# Minibinder design against a Streptomyces IS110 family transposase

Target, a Streptomyces IS110 family transposase (possibly a single domain): MDVLHERCAGVDISKKDAKVCVRTPTAKRRGSFTTETTTWGSTTNQVLALRDHLLAAEVTLVVIEATSDYWKPFYYLLSEDLAVILVNARQV

Starting binder: GNLEKMLDIQEELESVTRKKAKRLAKATGEDFRKVFKRLLKKIAKSLSGKTFEEIEKFIKELKQ

Predicted starting complex, target first:
Amino acid sequence: MDVLHERCAGVDISKKDAKVCVRTPTAKRRGSFTTETTTWGSTTNQVLALRDHLLAAEVTLVVIEATSDYWKPFYYLLSEDLAVILVNARQV
Amino acid sequence: GNLEKMLDIQEELESVTRKKAKRLAKATGEDFRKVFKRLLKKIAKSLSGKTFEEIEKFIKELKQ
């Protein structure tokens, strides 16, 4: 049973930063998750550091909600190594 | 704002994609991990630009 494939990340992007939530299955209890939220800047170095963080956590799919143009560095840089969904805010 | 909703969509999409990838890998003889990653990236690309409602509808149809 391959529970390691259930590592998930959601990214909520604002003008100032990106709030990244990683939900990880805990080894302590079956069916339980640990949720960690971190904050990352939008500079290239910060987005690449985020990429490395997500890869180290074995995240397979990233979901990004975008309300403006600030999603672009995250989407394009992360998509090189991860599956990324860019979700359109309803009032585009 | 919608971090919990994003995580729910991600978990559901990964789950249905894993089931589809398992069937495809069995049918073609390909490695499951290779099929899963390729299918997940393809689906993620096709869903980008859609609203939460549209993505939820896609997931519901994929479960059928």
């Amino acid at each position: 049973m391959d529970v390691l494939h259930e590592r998930c990340a959601g990214v909520d992007i604002s003008k100032k930063d990106a709030k990244v939530c990683v939900r990880t299955p805990t080894a302590k209890r079956r069916g339980s998750f640990t949720t960690e939220t971190t904050t990352w800047g939008s500079t290239t170095n910060q987005v690449l550091a985020l990429r490395d963080h997500l890869l180290a956590a074995e995240v397979t799919l990233v979901v990004i909600e975008a309300t403006s143009d600030y999603w672009k560095p995250f989407y394009y840089l992360l998509s090189e190594d991860l599956a990324v969904i860019l979700v359109n805010a309803r009032q585009v | 704002g919608n971090l919990e909703k994003m995580l729910d969509i991600q978990e559901e999409l990964e789950s249905v994609t894993r089931k589809k990838a398992k069937r495809l890998a069995k049918a073609t003889g390909e490695d499951f991990r290779k099929v899963f990653k390729r299918l997940l990236k393809k689906i993620a690309k096709s869903l980008s630009g859609k609203t939460f409602e549209e993505i939820e509808k896609f997931i519901k149809e994929l479960k059928q």

All structures and binding effects here are computed, not measured, and may be mistaken.

## L3->Q/G49->S/K50->R

Problem: Binder L3, in helix 1, rests on target G10, D12 and C21. Loop residues G49 and K50 make backbone hydrogen bonds with target L86 and N88. How does this variant compare with the starting baseline?

Solution: Predicted binding is unchanged, and the baseline stays. Q3 only grazes the target. The loop keeps its backbone-to-backbone bonds, which probably depend little on these side chains.

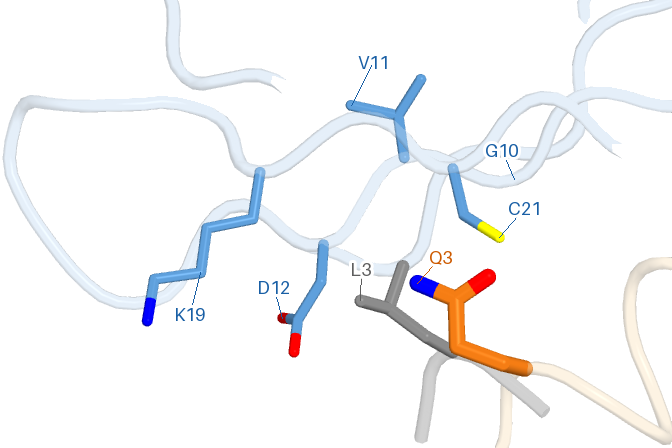
L3->Q near target G10, D12 and C21, with the old side chain gray, the new one orange and target residues blue. Here and below, any dashes link polar atoms that lie close in one sampled model; the description keeps to bonds found in a majority of the models.

## L7->K/E11->Q/R33->T

Problem: In helix 1, binder L7 touches target C8, C21 and R23, and E11 forms a salt bridge with target R23. Binder R33, in helix 2, has no lasting contact. What happens?

Solution: The baseline remains, as predicted binding holds level. K7 still reaches target C21 and R23, perhaps using its hydrocarbon stem as leucine would. Q11 gives up the salt bridge, and T33 stays clear.

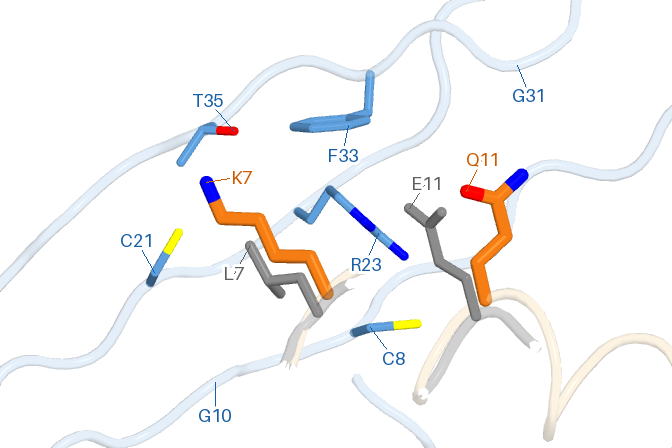
L7->K/E11->Q near target C8, C21 and R23.

## E11->S/L47->I

Problem: Binder E11 pairs with target R23, and L47, in helix 2, leans on target I85. What do serine and isoleucine do?

Solution: Predicted binding is unaffected, so neither is kept. I47 preserves the hydrophobic contact. S11 loses touch with the target, again suggesting that this salt bridge is dispensable.

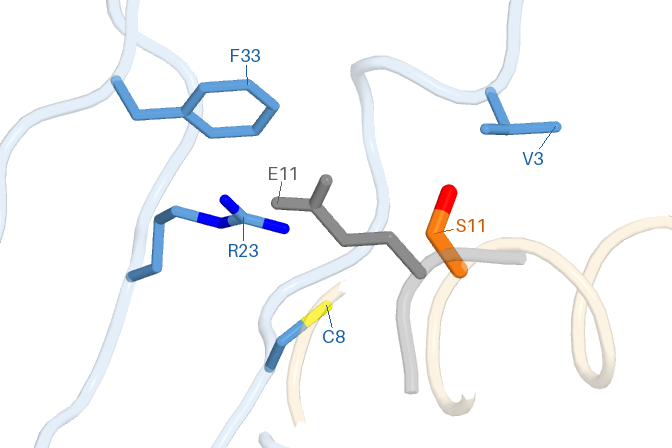
E11->S near target C8, R23 and F33.

## E14->Q/K41->R

Problem: Binder E14, in helix 1, touches target E6 and hydrogen-bonds to target T60. K41, in helix 2, meets target A83. How does the variant fare?

Solution: Predicted binding improves, making this the baseline. Q14 keeps both contacts and adds target L61. R41 bonds to the backbone of target S79 and E80 and lies along D81, L82 and A83. Removing a negative charge beside target E6 may help, as may arginine's reach and extra hydrogen-bond donors.

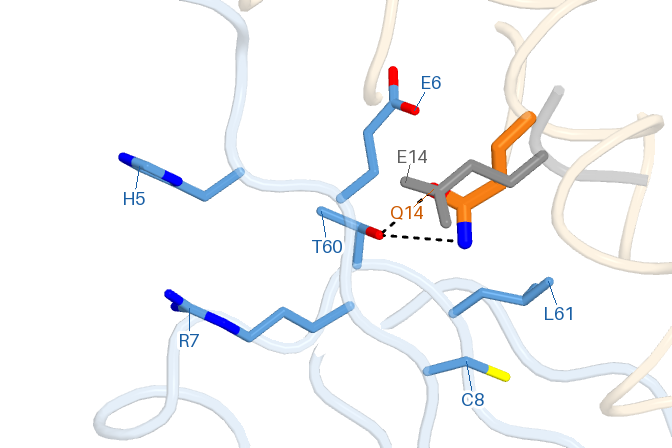
E14->Q near target E6, T60 and L61.

## Q14->E/F36->Y/R41->K

Problem: Binder Q14 contacts target E6, T60 and L61. F36, in helix 2, touches target E6 and T60, while R41 spans target S79 to A83. What follows?

Solution: Predicted binding is reduced, and the baseline stands. E14 puts like charge beside target E6, K41 lacks the backbone bonds, and Y36 shifts to target L4. Undoing the previous replacements plausibly explains the loss.

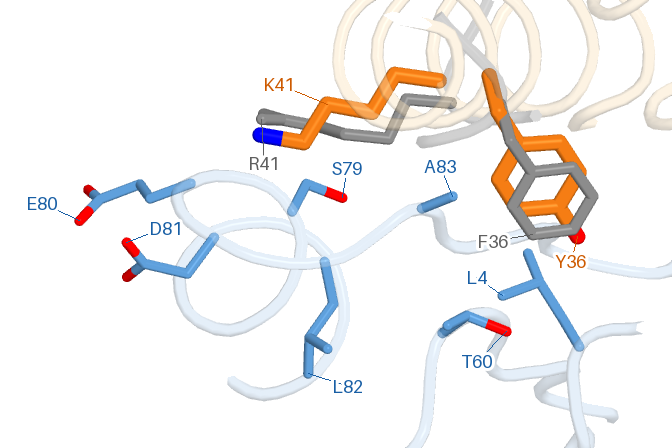
R41->K/F36->Y near target L4, T60 and S79 to A83.

## L3->M/R41->Q/I55->Q

Problem: Binder L3 now touches target G10, D12, V63 and E65. R41 bonds to the backbone of target S79 and E80, and I55, in helix 3, brushes target I85 and V87. What is the effect?

Solution: The variant is set aside with reduced predicted binding. M3 moves toward target V11 and C21, Q55 stays marginal, and Q41 retains only target A83. Losing arginine's bonds may contribute.

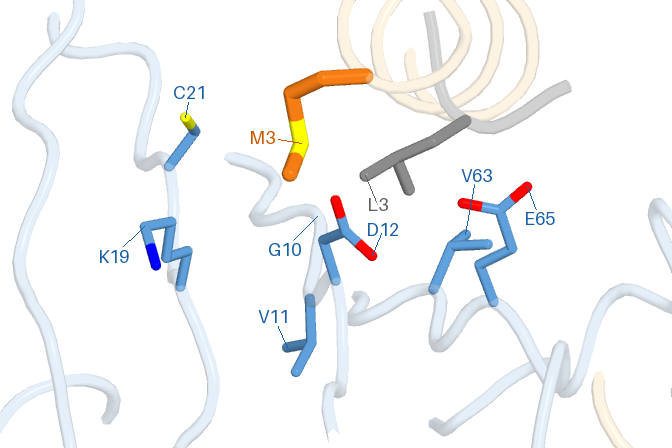
L3->M near target G10, V11, D12 and C21.

## D8->N/R18->A

Problem: In helix 1, binder D8 forms a salt bridge with target R23, and R18 forms one with target E6. How do neutral side chains compare?

Solution: Predicted binding drops, so both charges stay. N8 hardly reaches target R23, and A18 has no regular partner. At least one bridge probably matters.

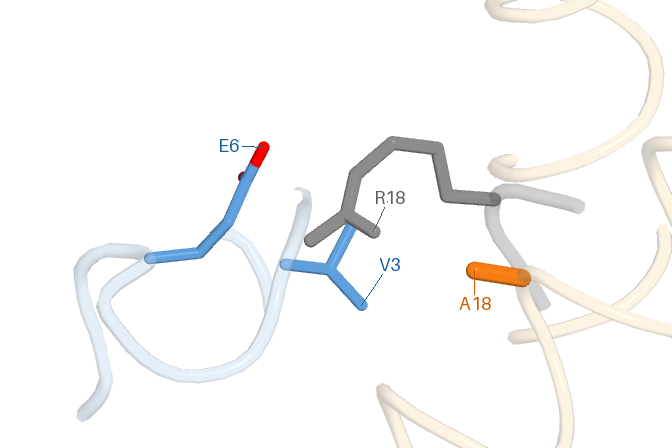
R18->A near target V3 and E6.

## L13->K/R33->Q/S48->L

Problem: Binder L13, in helix 1, skims target L61 and I85, and R33 skims target D2 and L4. Loop residue S48 touches target Y75 and L86 and bonds to the backbone of V84 and L86. What results?

Solution: Predicted binding is greatly reduced, and the variant is dropped. No reliable bound structure emerges, so explanations are tentative: K13 brings charge toward hydrophobic residues, and L48 lacks serine's hydroxyl.

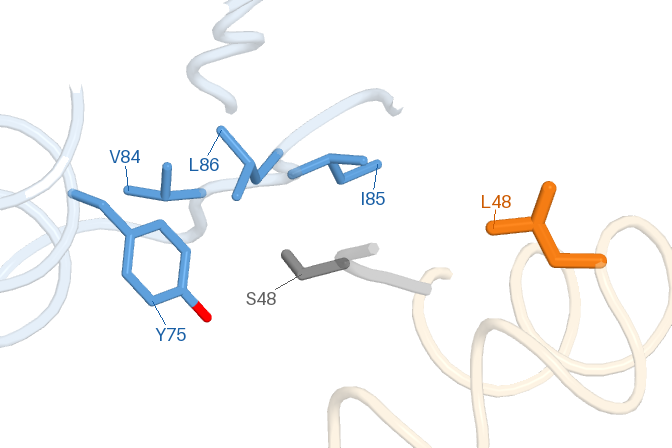
S48->L, overlaid on the baseline's pose, near target Y75, V84, I85 and L86.

## S48->T

Problem: Binder S48 hydrogen-bonds to the backbone of target V84 and L86. What does threonine's extra methyl group do?

Solution: It reduces predicted binding, so serine stays. T48 still touches target Y75 and bonds to L86 but loses the V84 bond. Branching probably keeps the hydroxyl from serving both partners.

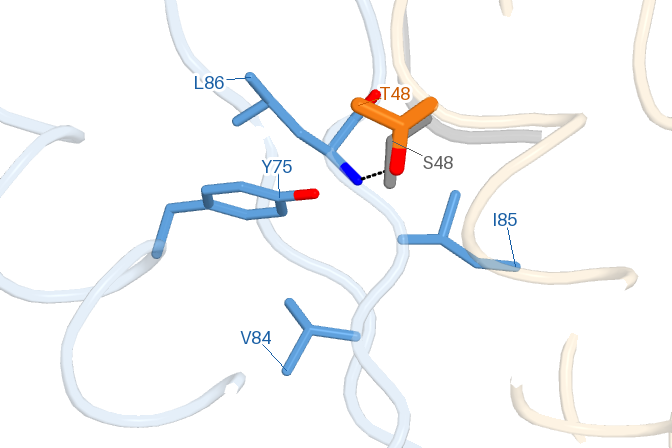
S48->T near target Y75, V84 and L86.

## D8->R/L13->K/R41->Y

Problem: Binder D8 pairs with target R23, L13 lightly touches target L61 and I85, and R41 spans target S79 to A83. How does this combination fare?

Solution: Predicted binding falls sharply, with no dependable placement of the binder, and the baseline holds. R8 could repel target R23, and Y41 may lose arginine's bonds. K13 appears in both severe losses so far, though never alone.

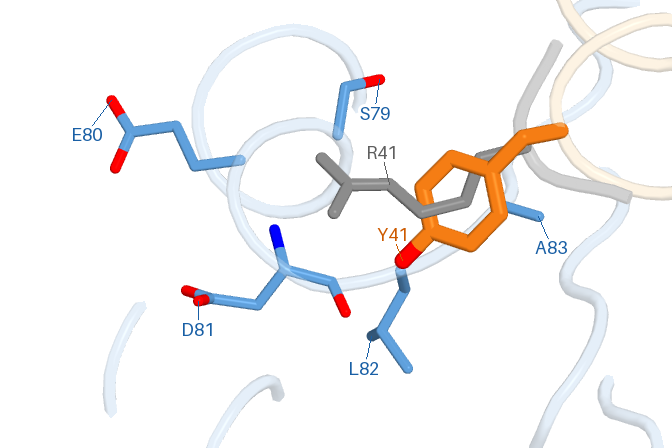
R41->Y near target S79 to A83.

## E11->T/S15->R

Problem: In this baseline, neither binder E11 nor S15, both in helix 1, contacts the target consistently. What changes?

Solution: Predicted binding stays about the same, and neither is adopted. T11 hydrogen-bonds to target R23, and R15 forms a salt bridge with target E6. Contacts lost elsewhere, including with target V63 and V87, may offset these gains.

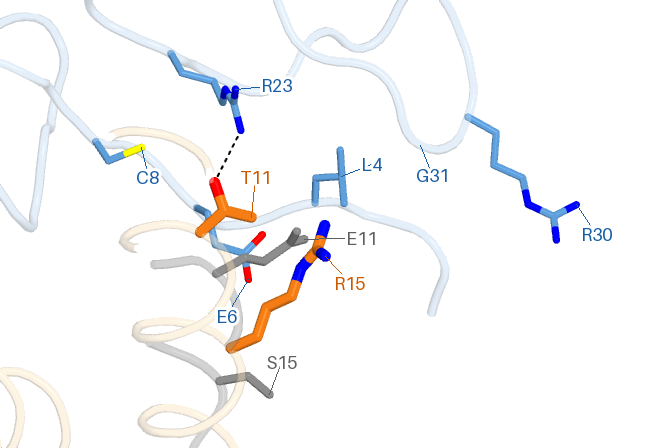
E11->T/S15->R near target E6 and R23.

## Q14->E/F36->Y/S48->N

Problem: Binder Q14 and F36 both contact target E6 and T60, while S48 bonds to the backbone of target V84 and L86. What is the outcome?

Solution: With predicted binding reduced, the baseline is retained. E14 again crowds target E6 with negative charge, and Y36 touches target L4 and T60. N48 gains a bond to target Y75 but loses the one to V84. Both the repulsion and that lost bond are plausible causes.

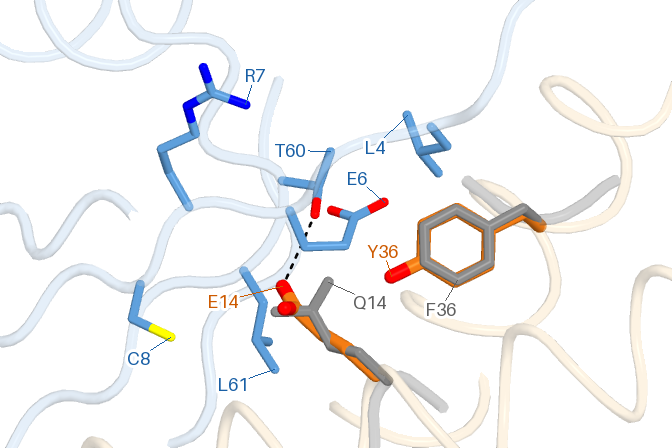
Q14->E/F36->Y near target L4, E6, T60 and L61.

## G1->N/D8->Y/K50->T

Problem: Binder G1, at the chain's start, grazes target E65. D8 pairs with target R23, and K50 makes a backbone bond with target N88. What happens?

Solution: Predicted binding declines, and nothing is carried forward. T50 keeps the backbone bond, while N1 and Y8 lack lasting contacts. Every variant replacing D8 has lost ground, which suggests its salt bridge matters.

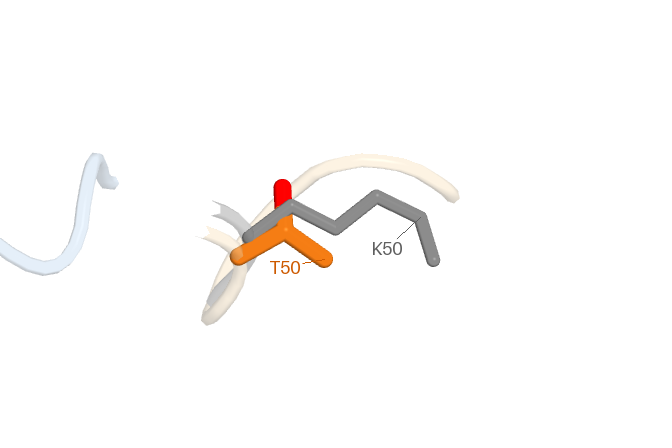
K50->T, with no target residue near enough to draw.

## L3->F/E11->T/F36->Y

Problem: Binder L3 touches target G10, D12, V63 and E65. E11 has no regular partner, and F36 meets target E6 and T60. How does this variant compare?

Solution: It improves predicted binding and becomes the baseline. F3 covers target G10, V11, D12, K19 and C21, T11 bonds to target R23, and Y36 touches target E6. A broad ring may suit the open strand surface around target G10, though no variant isolates it.

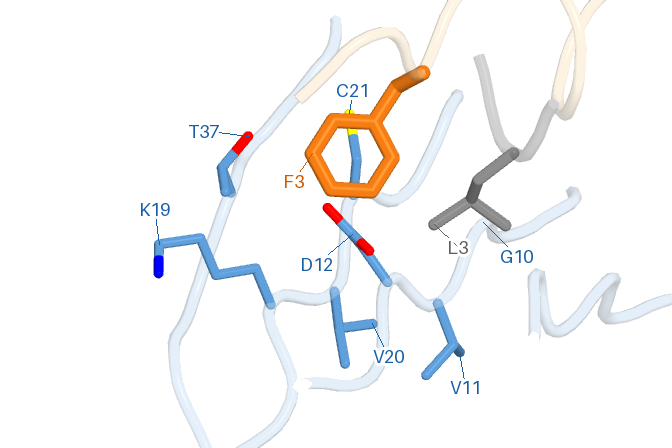
L3->F near target G10, D12, K19 and C21, with the earlier binder overlaid on the variant's pose.

## Q10->H/L13->H

Problem: In helix 1, binder Q10 touches target C8 and L61 to V63, bonding to the backbone of A9, V62 and V63. Binder L13 rests on target L61. What do histidines do here?

Solution: Predicted binding is greatly reduced, and both are rejected. H10 keeps most contacts and H13 adds target I85, so contacts alone do not explain the loss. Rigid, polar rings may fit this hydrophobic patch poorly.

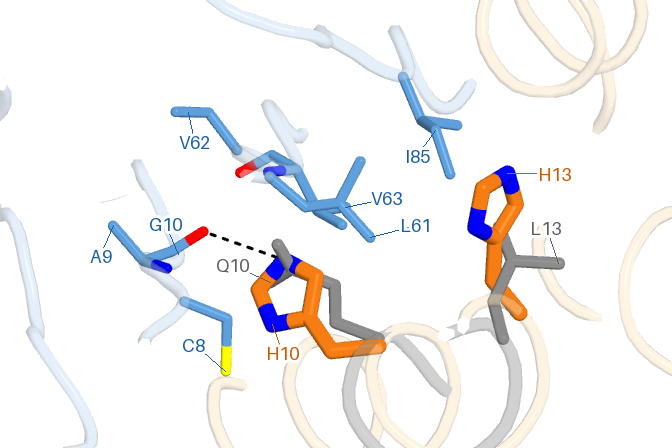
Q10->H/L13->H near target C8, L61, V63 and I85.

## L13->N/Y36->T

Problem: Binder L13 lies against target L61, and Y36 against target E6. How do asparagine and threonine perform?

Solution: A large reduction in predicted binding leaves the baseline in place. N13 only skims target L61 and I85, and T36 loses contact. Every variant with a polar residue at binder position 13 has suffered heavily, suggesting a need for hydrophobicity.

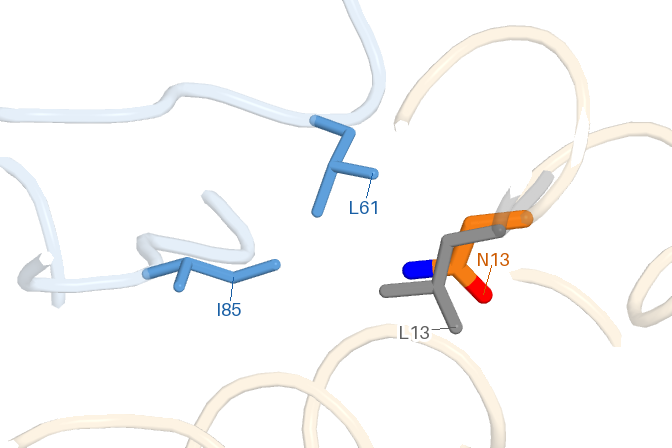
L13->N near target L61 and I85.

## Q10->A

Problem: Binder Q10 lies among target C8, L61 and V63, with hydrogen bonds to the backbone of A9, V62 and V63. What does alanine do?

Solution: Predicted binding is improved, and A10 joins the baseline. It touches only target C8 and L61, so the gain comes without added contacts. Glutamine's bonds may not repay the cost of burying a polar group, and alanine also favors helices.

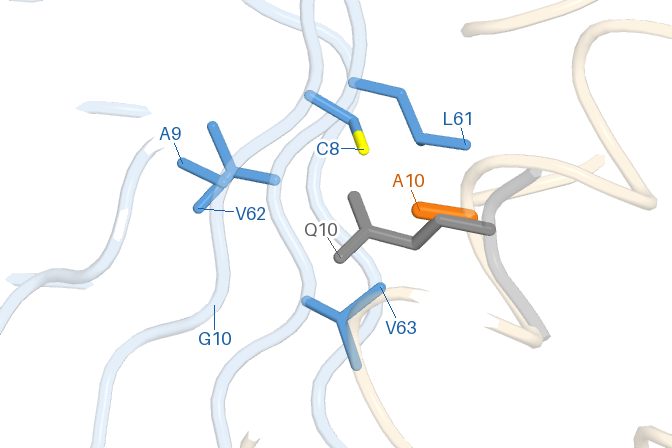
Q10->A near target C8, L61 and V63.

## R18->Y/A44->K

Problem: Binder R18 now touches target V3, and A44, in helix 2, sits against target A83 and V84. What is the effect?

Solution: The baseline stays, because predicted binding is reduced. Y18 moves to target H5. K44 bonds to target S79 and touches V84 and I85, but neighboring binder residues lose contacts with target A83, I85 and Y75. Lysine's bulk may displace helix 2.

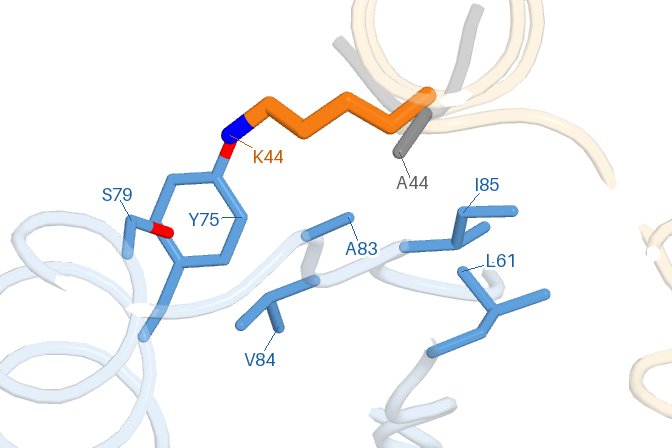
A44->K near target S79, A83, V84 and I85.

## What this target wants

The best design carries L3->F/Q10->A/E11->T/E14->Q/F36->Y/K41->R. Its predicted binding is greatly improved over the start, and its interface is modelled with confidence.

Final binder: GNFEKMLDIATELQSVTRKKAKRLAKATGEDFRKVYKRLLRKIAKSLSGKTFEEIEKFIKELKQ

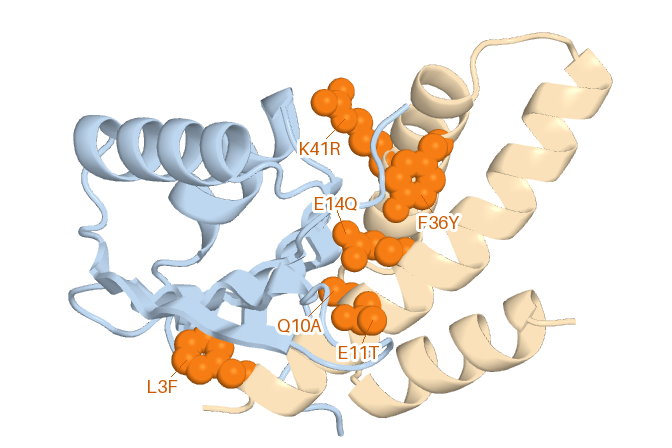
The final complex, with the target pale blue, the binder pale orange and the replaced side chains as orange spheres.

The predictions favor a largely hydrophobic helix 1 face against the target's strands: binder F3 over target G10 and C21, a small A10 against target C8 and L61, and L13 beside target L61. Binder M6 and L40 add hydrophobic contacts but were never varied. Around this core, the favored binder residues are acidic D8 for target R23, neutral Q14 near target E6, and R41 for the backbone around target D81. A small A44 and the hydroxyl of S48 appear to suit the strand edge at target V84 to L86, while binder positions 49 and 50 bond through their backbone and seem tolerant.

The predictions disfavor polar residues at binder position 13, negative charge at 14, loss of the acid at 8, and larger side chains at 44 or 48. Only A10 and S48 were tested by single replacements, so the other preferences are inferred from combinations.